# Nanobody variants against a bacterial DUF952 protein

The target is a bacterial DUF952 domain-containing protein: MPADIRPDKTYVFHFCRQKDWENAIETGRYHGSELDQRDGFIHFSTAGQVRETAALHLEGIQDLVLLQIEADSLGDALKWEPSRGGILFPHLYGALHIDQVIAAYPLQLDEAGQHIFPDLGQ

The starting nanobody, numbered sequentially along its chain: QVQLVESGGGLVQAGGSLRLSCAASGSVSGIAIMGWYRQAPGKQRELVAAINRAGSTVYADSVKGRFTLSRDNAKNTVYLQMNSLKPEDTAVYYCNVQVRRFYWGQGTQVTVSS

Predicted starting complex, target first:
Amino acid sequence: MPADIRPDKTYVFHFCRQKDWENAIETGRYHGSELDQRDGFIHFSTAGQVRETAALHLEGIQDLVLLQIEADSLGDALKWEPSRGGILFPHLYGALHIDQVIAAYPLQLDEAGQHIFPDLGQ
Amino acid sequence: QVQLVESGGGLVQAGGSLRLSCAASGSVSGIAIMGWYRQAPGKQRELVAAINRAGSTVYADSVKGRFTLSRDNAKNTVYLQMNSLKPEDTAVYYCNVQVRRFYWGQGTQVTVSS
């Protein structure tokens, strides 16, 4: 069988505080930030959206963890809805189960106070 | 209290293979994510591959198709099979597990000669 004949995977990303991720591992579920709970869905970003989201909303926060999830694992609860600038953002209507997260990246700040992102492949 | 025992690094010629292992012990019930990071001199530590309890994986683009990550939940051990190695893969490879906190191994040198 030729390698890489599977459909491309699409990833979505969520910023959470380190303590919230640690608590989610303990309980098995992550219910979102205070903002997510107020809005009624967990805010996600694509790889192309993460830097602007961090710069606009999370500047200077030192205890961020970036979670990576395969979009297909979230099923119909993941909706693509217009938000900032009228472009589509992924929103999860429901809790995130920790077994849906495939990687977690503690984010550091550079000297200018901007978050340093890993290579997310986009 | 988590202890990580890494093995399998070393010197290999380009095109060769190595298999890294990392066994976690101690307070390890319910390890959420296991994986490998690497750091070459003068570079930032980067994710190589990660695997969750369900067996779903992610790979850095630079290693896709050449590296395979697998996990034995009964032994709390993660394995990284590295094939078609290139000199650019030269780095210290660090095992990482996430129980609640991030736990890191001491690092295993991988050197790929031309």

All structures here are computer models, and every effect on binding is predicted from them rather than measured.

## CDR2 and neighboring CDR1

The first variant combines I33L and R53L. Binder I33 rests against target A103, and binder R53 forms a salt bridge with target D99. The pair likely disfavors complex formation, and strongly. No reliable binding pose emerges. Leucine cannot keep the salt bridge, though the altered branching at 33 may also matter.

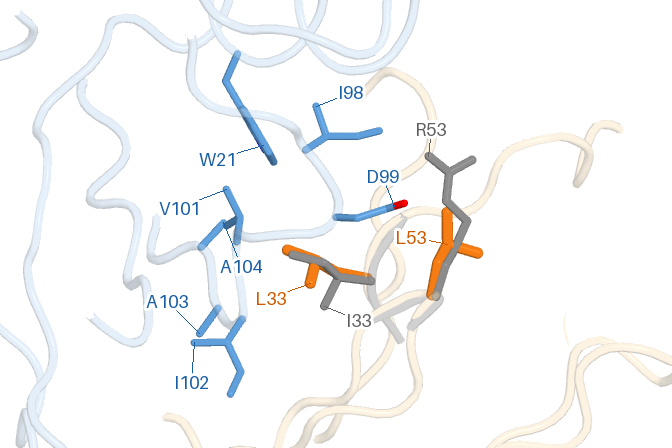
I33L and R53L near target D99 and A103, with old side chains gray, new ones orange and target residues blue. Throughout, dashed lines are the polar contacts of just the one model drawn; the discussion ignores those that don't recur across predictions.

Next come S56E and T57G. Binder S56 lies against target I102, while T57 grazes target K9, Y11 and I102. Applied to this binder, the pair is predicted to be highly detrimental to binding. The model finds no convincing placement. A charge beside isoleucine could be costly, as could glycine's flexibility.

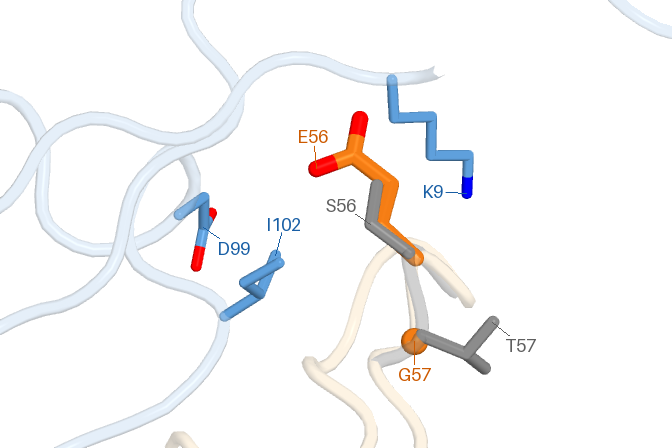
S56E and T57G overlaid on the parent pose, with target K9, D99 and I102.

N52I and S56N alter the same loop. Binder N52 hydrogen-bonds to the backbone of target D99 and V101, and S56 touches target I102. Set against the parent sequence, this variant is predicted to be a much weaker binder. Its pose is uncertain. Isoleucine's side chain cannot form hydrogen bonds, a plausible cause, although S56N may contribute.

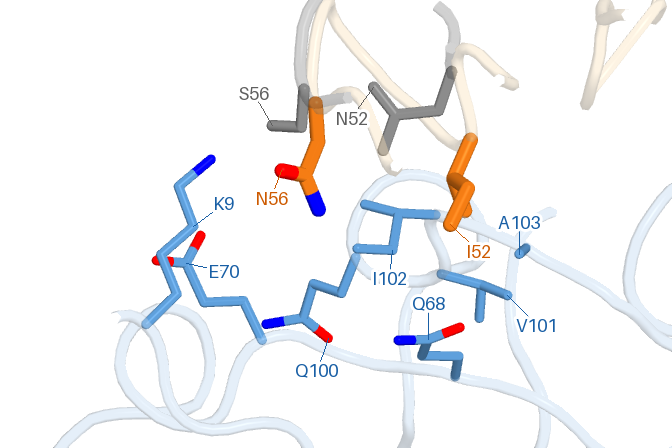
N52I and S56N overlaid on the parent pose, with target Q100, V101 and I102.

N52L changes only the asparagine that bonds to the target backbone. Here's the takeaway: predicted binding deteriorates sharply. No dependable complex forms in the model. Leucine is close to asparagine in size, so the polar amide is probably what matters.

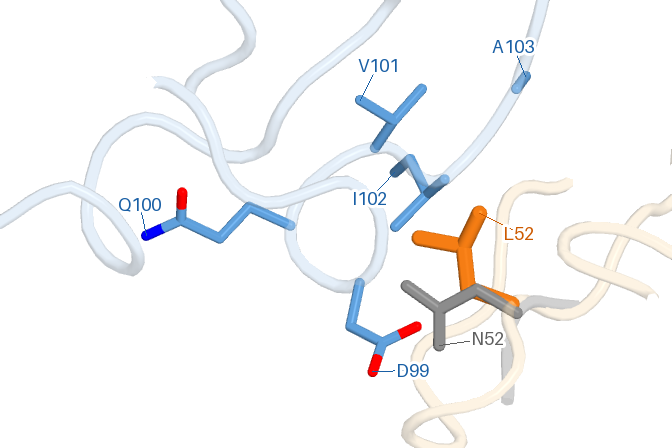
N52L overlaid on the parent pose, with target D99 through A103.

## CDR1 and CDR3 beside the target's I25 helix

G30H comes with V99A. Binder G30 has no consistent contact, and binder V99 only brushes target I25. Against the target, the pair makes for a much better binder in the prediction, and becomes the parent sequence.

H30 lightly touches target I25 and E26, and A99 skims target E22 and I25. Elsewhere, binder Q44 reaches target I116, and binder F102 trades target A104 for E22. Such light contacts hardly explain the size of the gain, and neither replacement can be credited alone.

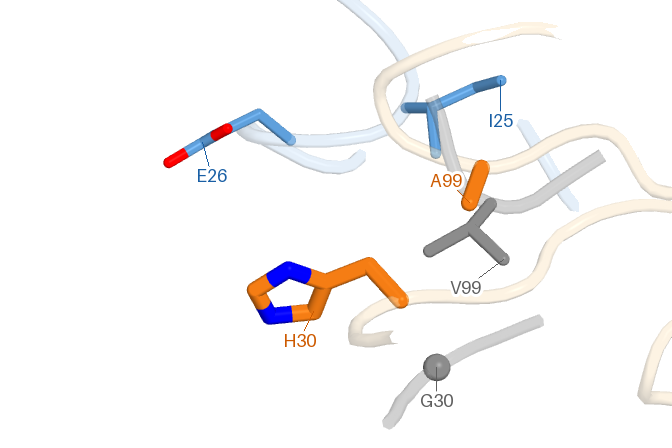
G30H and V99A beside target I25 and E26.

## Facing the target's V101–A104 stretch

I33L is now paired with N52I. In the parent sequence, I33 contacts target V101 and A103, and N52 keeps its bonds to the target backbone. The combination likely disfavors complex formation by a wide margin. It yields no trustworthy pose, and losing the amide could be reason enough.

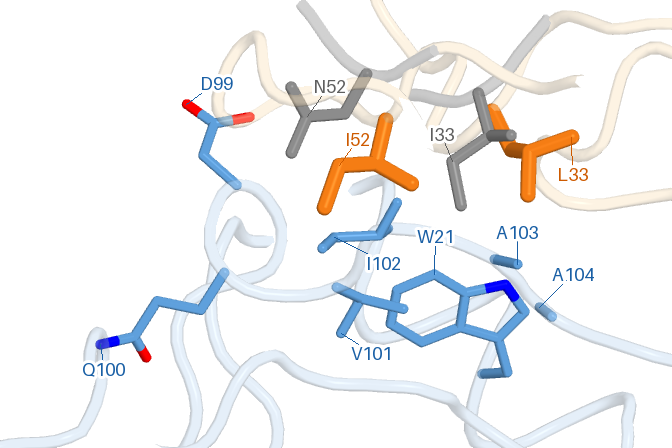
I33L and N52I overlaid on the parent pose, with target D99, V101 and A103.

I33V and N52D modify those same two contacts. Applied to this binder, they are predicted to be very detrimental. The model cannot settle on a pose. Aspartate resembles asparagine but cannot donate hydrogen bonds to backbone carbonyls, and target D99 may repel it. Valine's share cannot be separated here.

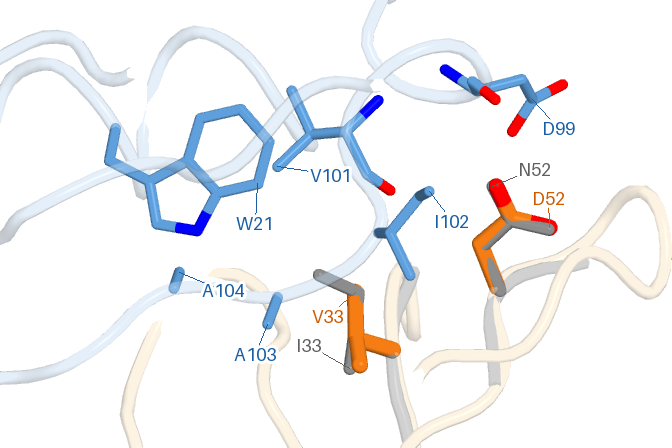
I33V and N52D overlaid on the parent pose, with target D99, V101 and A103.

The next variant carries H30Y and V58G. Binder H30 sits loosely by target I25 and E26, while V58 packs against target I102. Compared with the parent sequence, it is expected to be a weaker binder. Y30 reaches target I98 and hydrogen-bonds to target D99, and binder A50 meets target A103, but G58 scarcely touches I102. The lost hydrophobic packing may outweigh those additions.

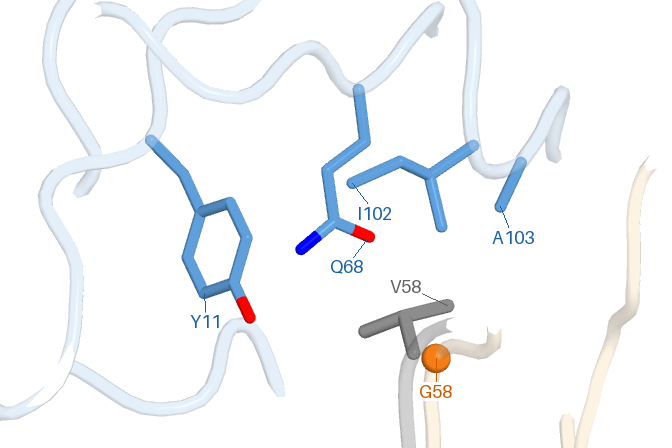
V58G near target Y11, I102 and A103.

I33V alone trims a carbon from the side chain touching target V101 and A103. The takeaway is that predicted binding improves, so this becomes the parent sequence.

V33 contacts target I102 and A103. Binder T57 gains a backbone hydrogen bond to target K9, V58 reaches target Y11, and Q98 packs against target A104. In exchange, binder A32, Q44 and Q98 give up contacts with target I25, I116 and W21, respectively. The smaller side chain may let the nanobody settle differently against the strand. This also points to N52D as the problem in the earlier pair.

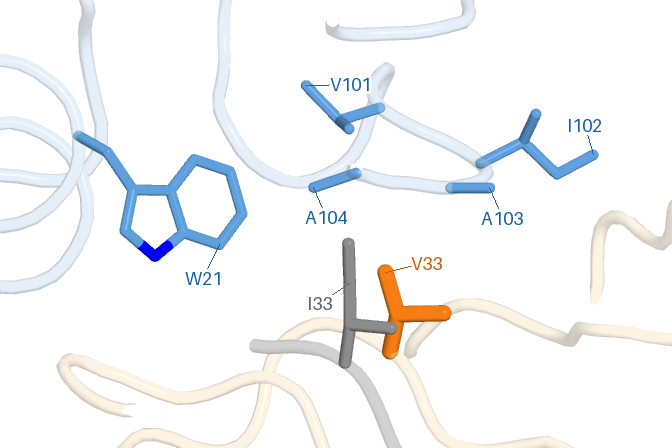
I33V among target W21, V101, I102 and A103.

A50G accompanies N52R. Binder A50 grazes target I102 and A103, while N52 bonds to the backbone of target D99 and V101. Against the target, this makes for a far worse binder in the model. No credible pose results. Arginine can donate hydrogen bonds but is probably too long for asparagine's place, and glycine may loosen the loop.

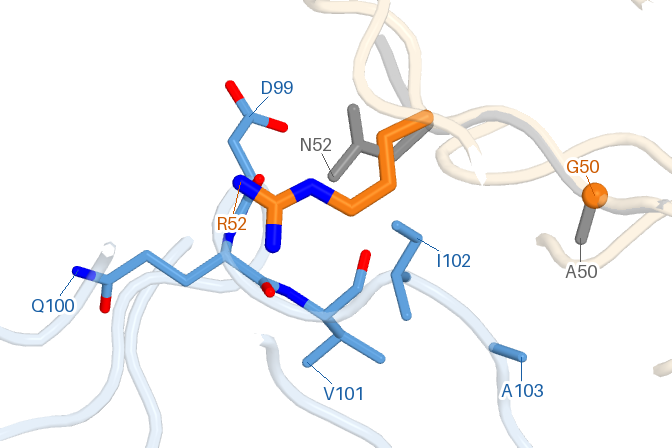
A50G and N52R overlaid on the parent pose, with target D99 through A103.

## Around target K9 and W21

T57D and Q98V lie in different loops. Binder T57 makes a backbone hydrogen bond to target K9, and binder Q98 packs against target A104 and bonds to its backbone. Together they likely favor complex formation, and both are carried forward.

D57 keeps the backbone bond and adds a salt bridge to K9. V98 gives up its predecessor's hydrogen bond but packs against target W21 and A104. Binder H30 now engages target I98 and D99, and V33 regains target V101, while binder F102 leaves W21. Charge pairing and hydrophobic fit are both plausible contributors.

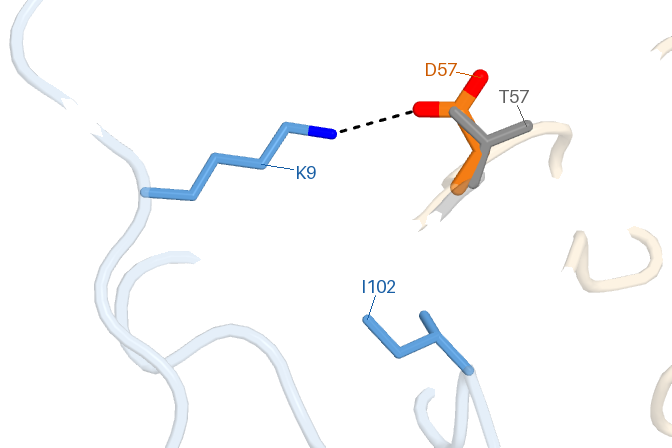
T57D with target K9 and I102.

Next are A32G and D57V. Binder A32 now rests on target W21, and D57 holds the salt bridge to target K9. Applied to this binder, they are predicted to be severely detrimental. The binding pose becomes unreliable. Removing a methyl group from beside the tryptophan and a charge from beside the lysine could each hurt.

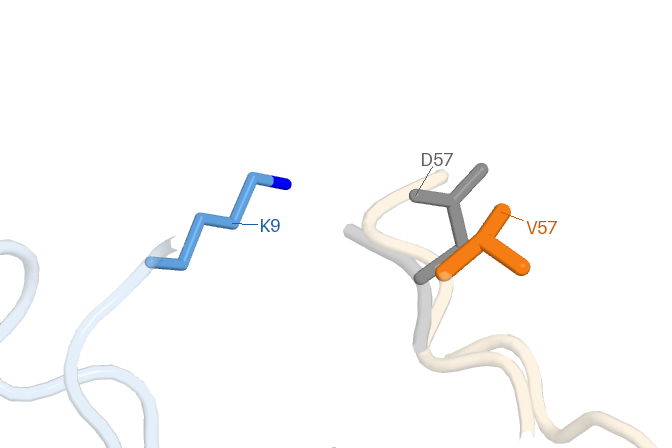
D57V beside target K9.

## The CDR2 and CDR3 contacts

N52F is combined with R100G. Besides N52's bonds to the target backbone, this involves binder R100, which packs against target E22 and I25, salt-bridges to E22 and E26, and bonds through its backbone to target Q18. Set against the parent sequence, the variant is predicted to bind far more weakly. No clear pose is found, perhaps because polar anchors disappear from both loops.

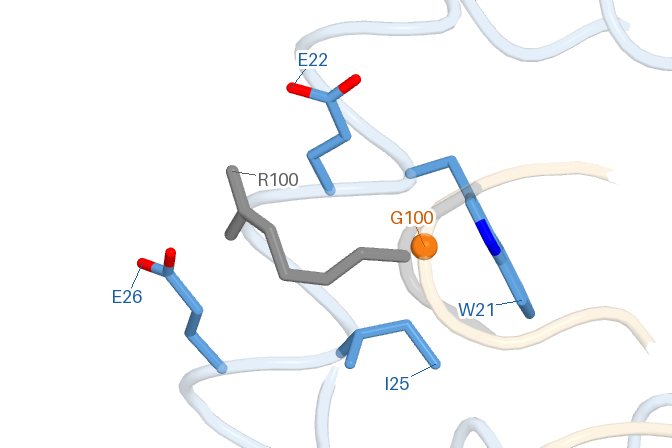
R100G overlaid on the parent pose, with target W21, E22, I25 and E26.

V58A shortens a binder side chain that contacts target Y11 and I102. The takeaway here: computed binding deteriorates greatly. A58 still touches Y11 but loses I102, and binder F102 regains target W21. As with glycine, the side chain seems too small to cover I102, and this time the replacement is isolated.

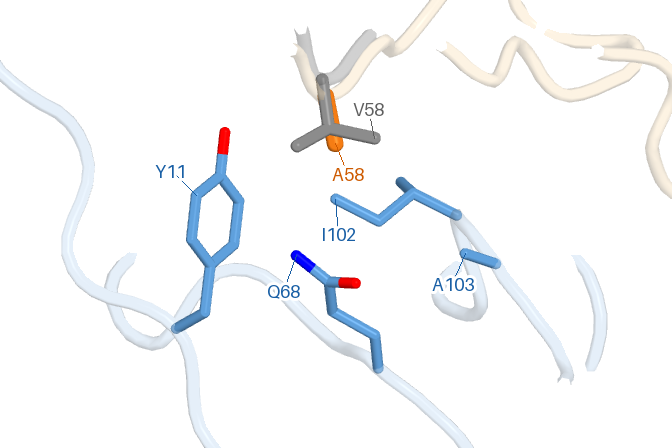
V58A near target Y11 and I102.

N52L returns on the current parent sequence, where N52 still bonds to the backbone of target D99 and V101. Against the target, it makes for a much worse predicted binder. Again there is no reliable pose, suggesting that gains elsewhere cannot substitute for these hydrogen bonds.

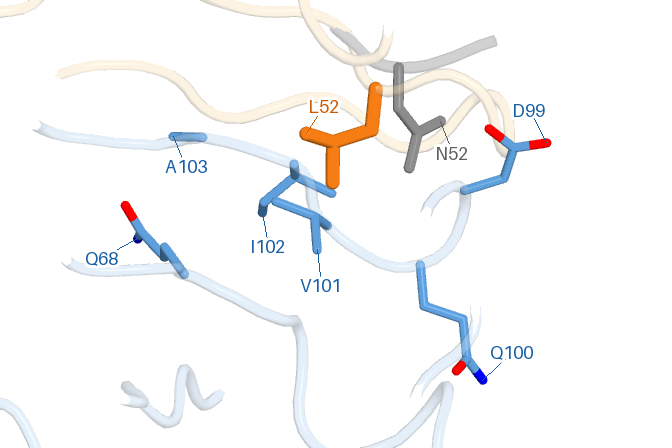
N52L overlaid on the parent pose, with target D99, V101 and I102.

R100L and F102Y both alter CDR3. Binder R100 pairs with target E22 and E26, and binder F102 packs against target V65, A104 and P106. The combination likely disfavors complex formation heavily.

L100 retains only target I25. Y102 hydrogen-bonds to target W21 and keeps A104 and P106, but loses V65. Binder H30 also lets go of target I98 and D99, and A32 of W21. The missing salt bridges are a likely cause, though tyrosine's hydroxyl may also disturb the packing.

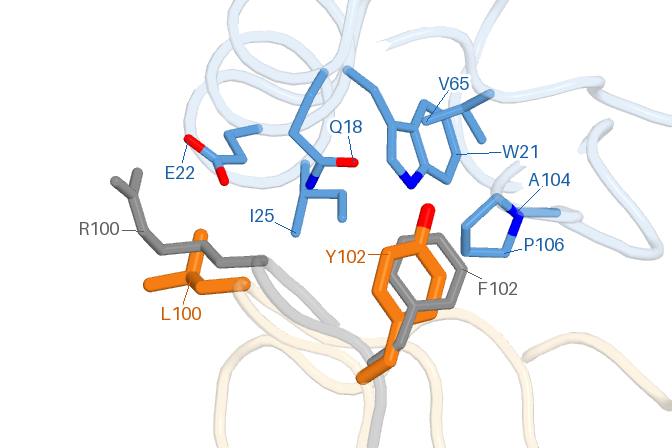
R100L and F102Y with target W21, E22, I25, V65, A104 and P106.

## What the target wants from a binder

The best design carries G30H, I33V, T57D, Q98V and V99A. It has a confidently modelled interface and is predicted to bind far better than the starting nanobody.

Its sequence is: QVQLVESGGGLVQAGGSLRLSCAASGSVSHIAVMGWYRQAPGKQRELVAAINRAGSDVYADSVKGRFTLSRDNAKNTVYLQMNSLKPEDTAVYYCNVVARRFYWGQGTQVTVSS

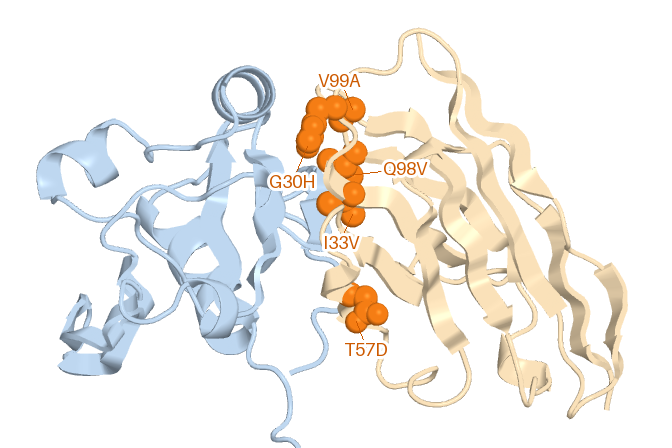
The final complex, with the target pale blue, the binder pale orange and the changed side chains as orange spheres.

The predictions favor asparagine at binder 52, bonding to the backbone of target D99 and V101. They also favor valine at 33 and 58, against the target's V101–A103 stretch and Y11. These three positions have the clearest evidence, from single replacements.

With support only from paired replacements, the models prefer aspartate at binder 57 for target K9, arginine at 100 for target E22 and E26, valine at 98 and alanine at 32 against target W21, and histidine at 30 with alanine at 99. Binder F102 covers target V65, A104 and P106, R101 pairs with target E22, and framework Y37 and L47 rest on target Y105, though none is tested individually.

The predictions argue against replacing binder N52, shrinking V58, or removing the charges at 57 and 100. Every variant introducing glycine also fares worse, although always alongside another replacement.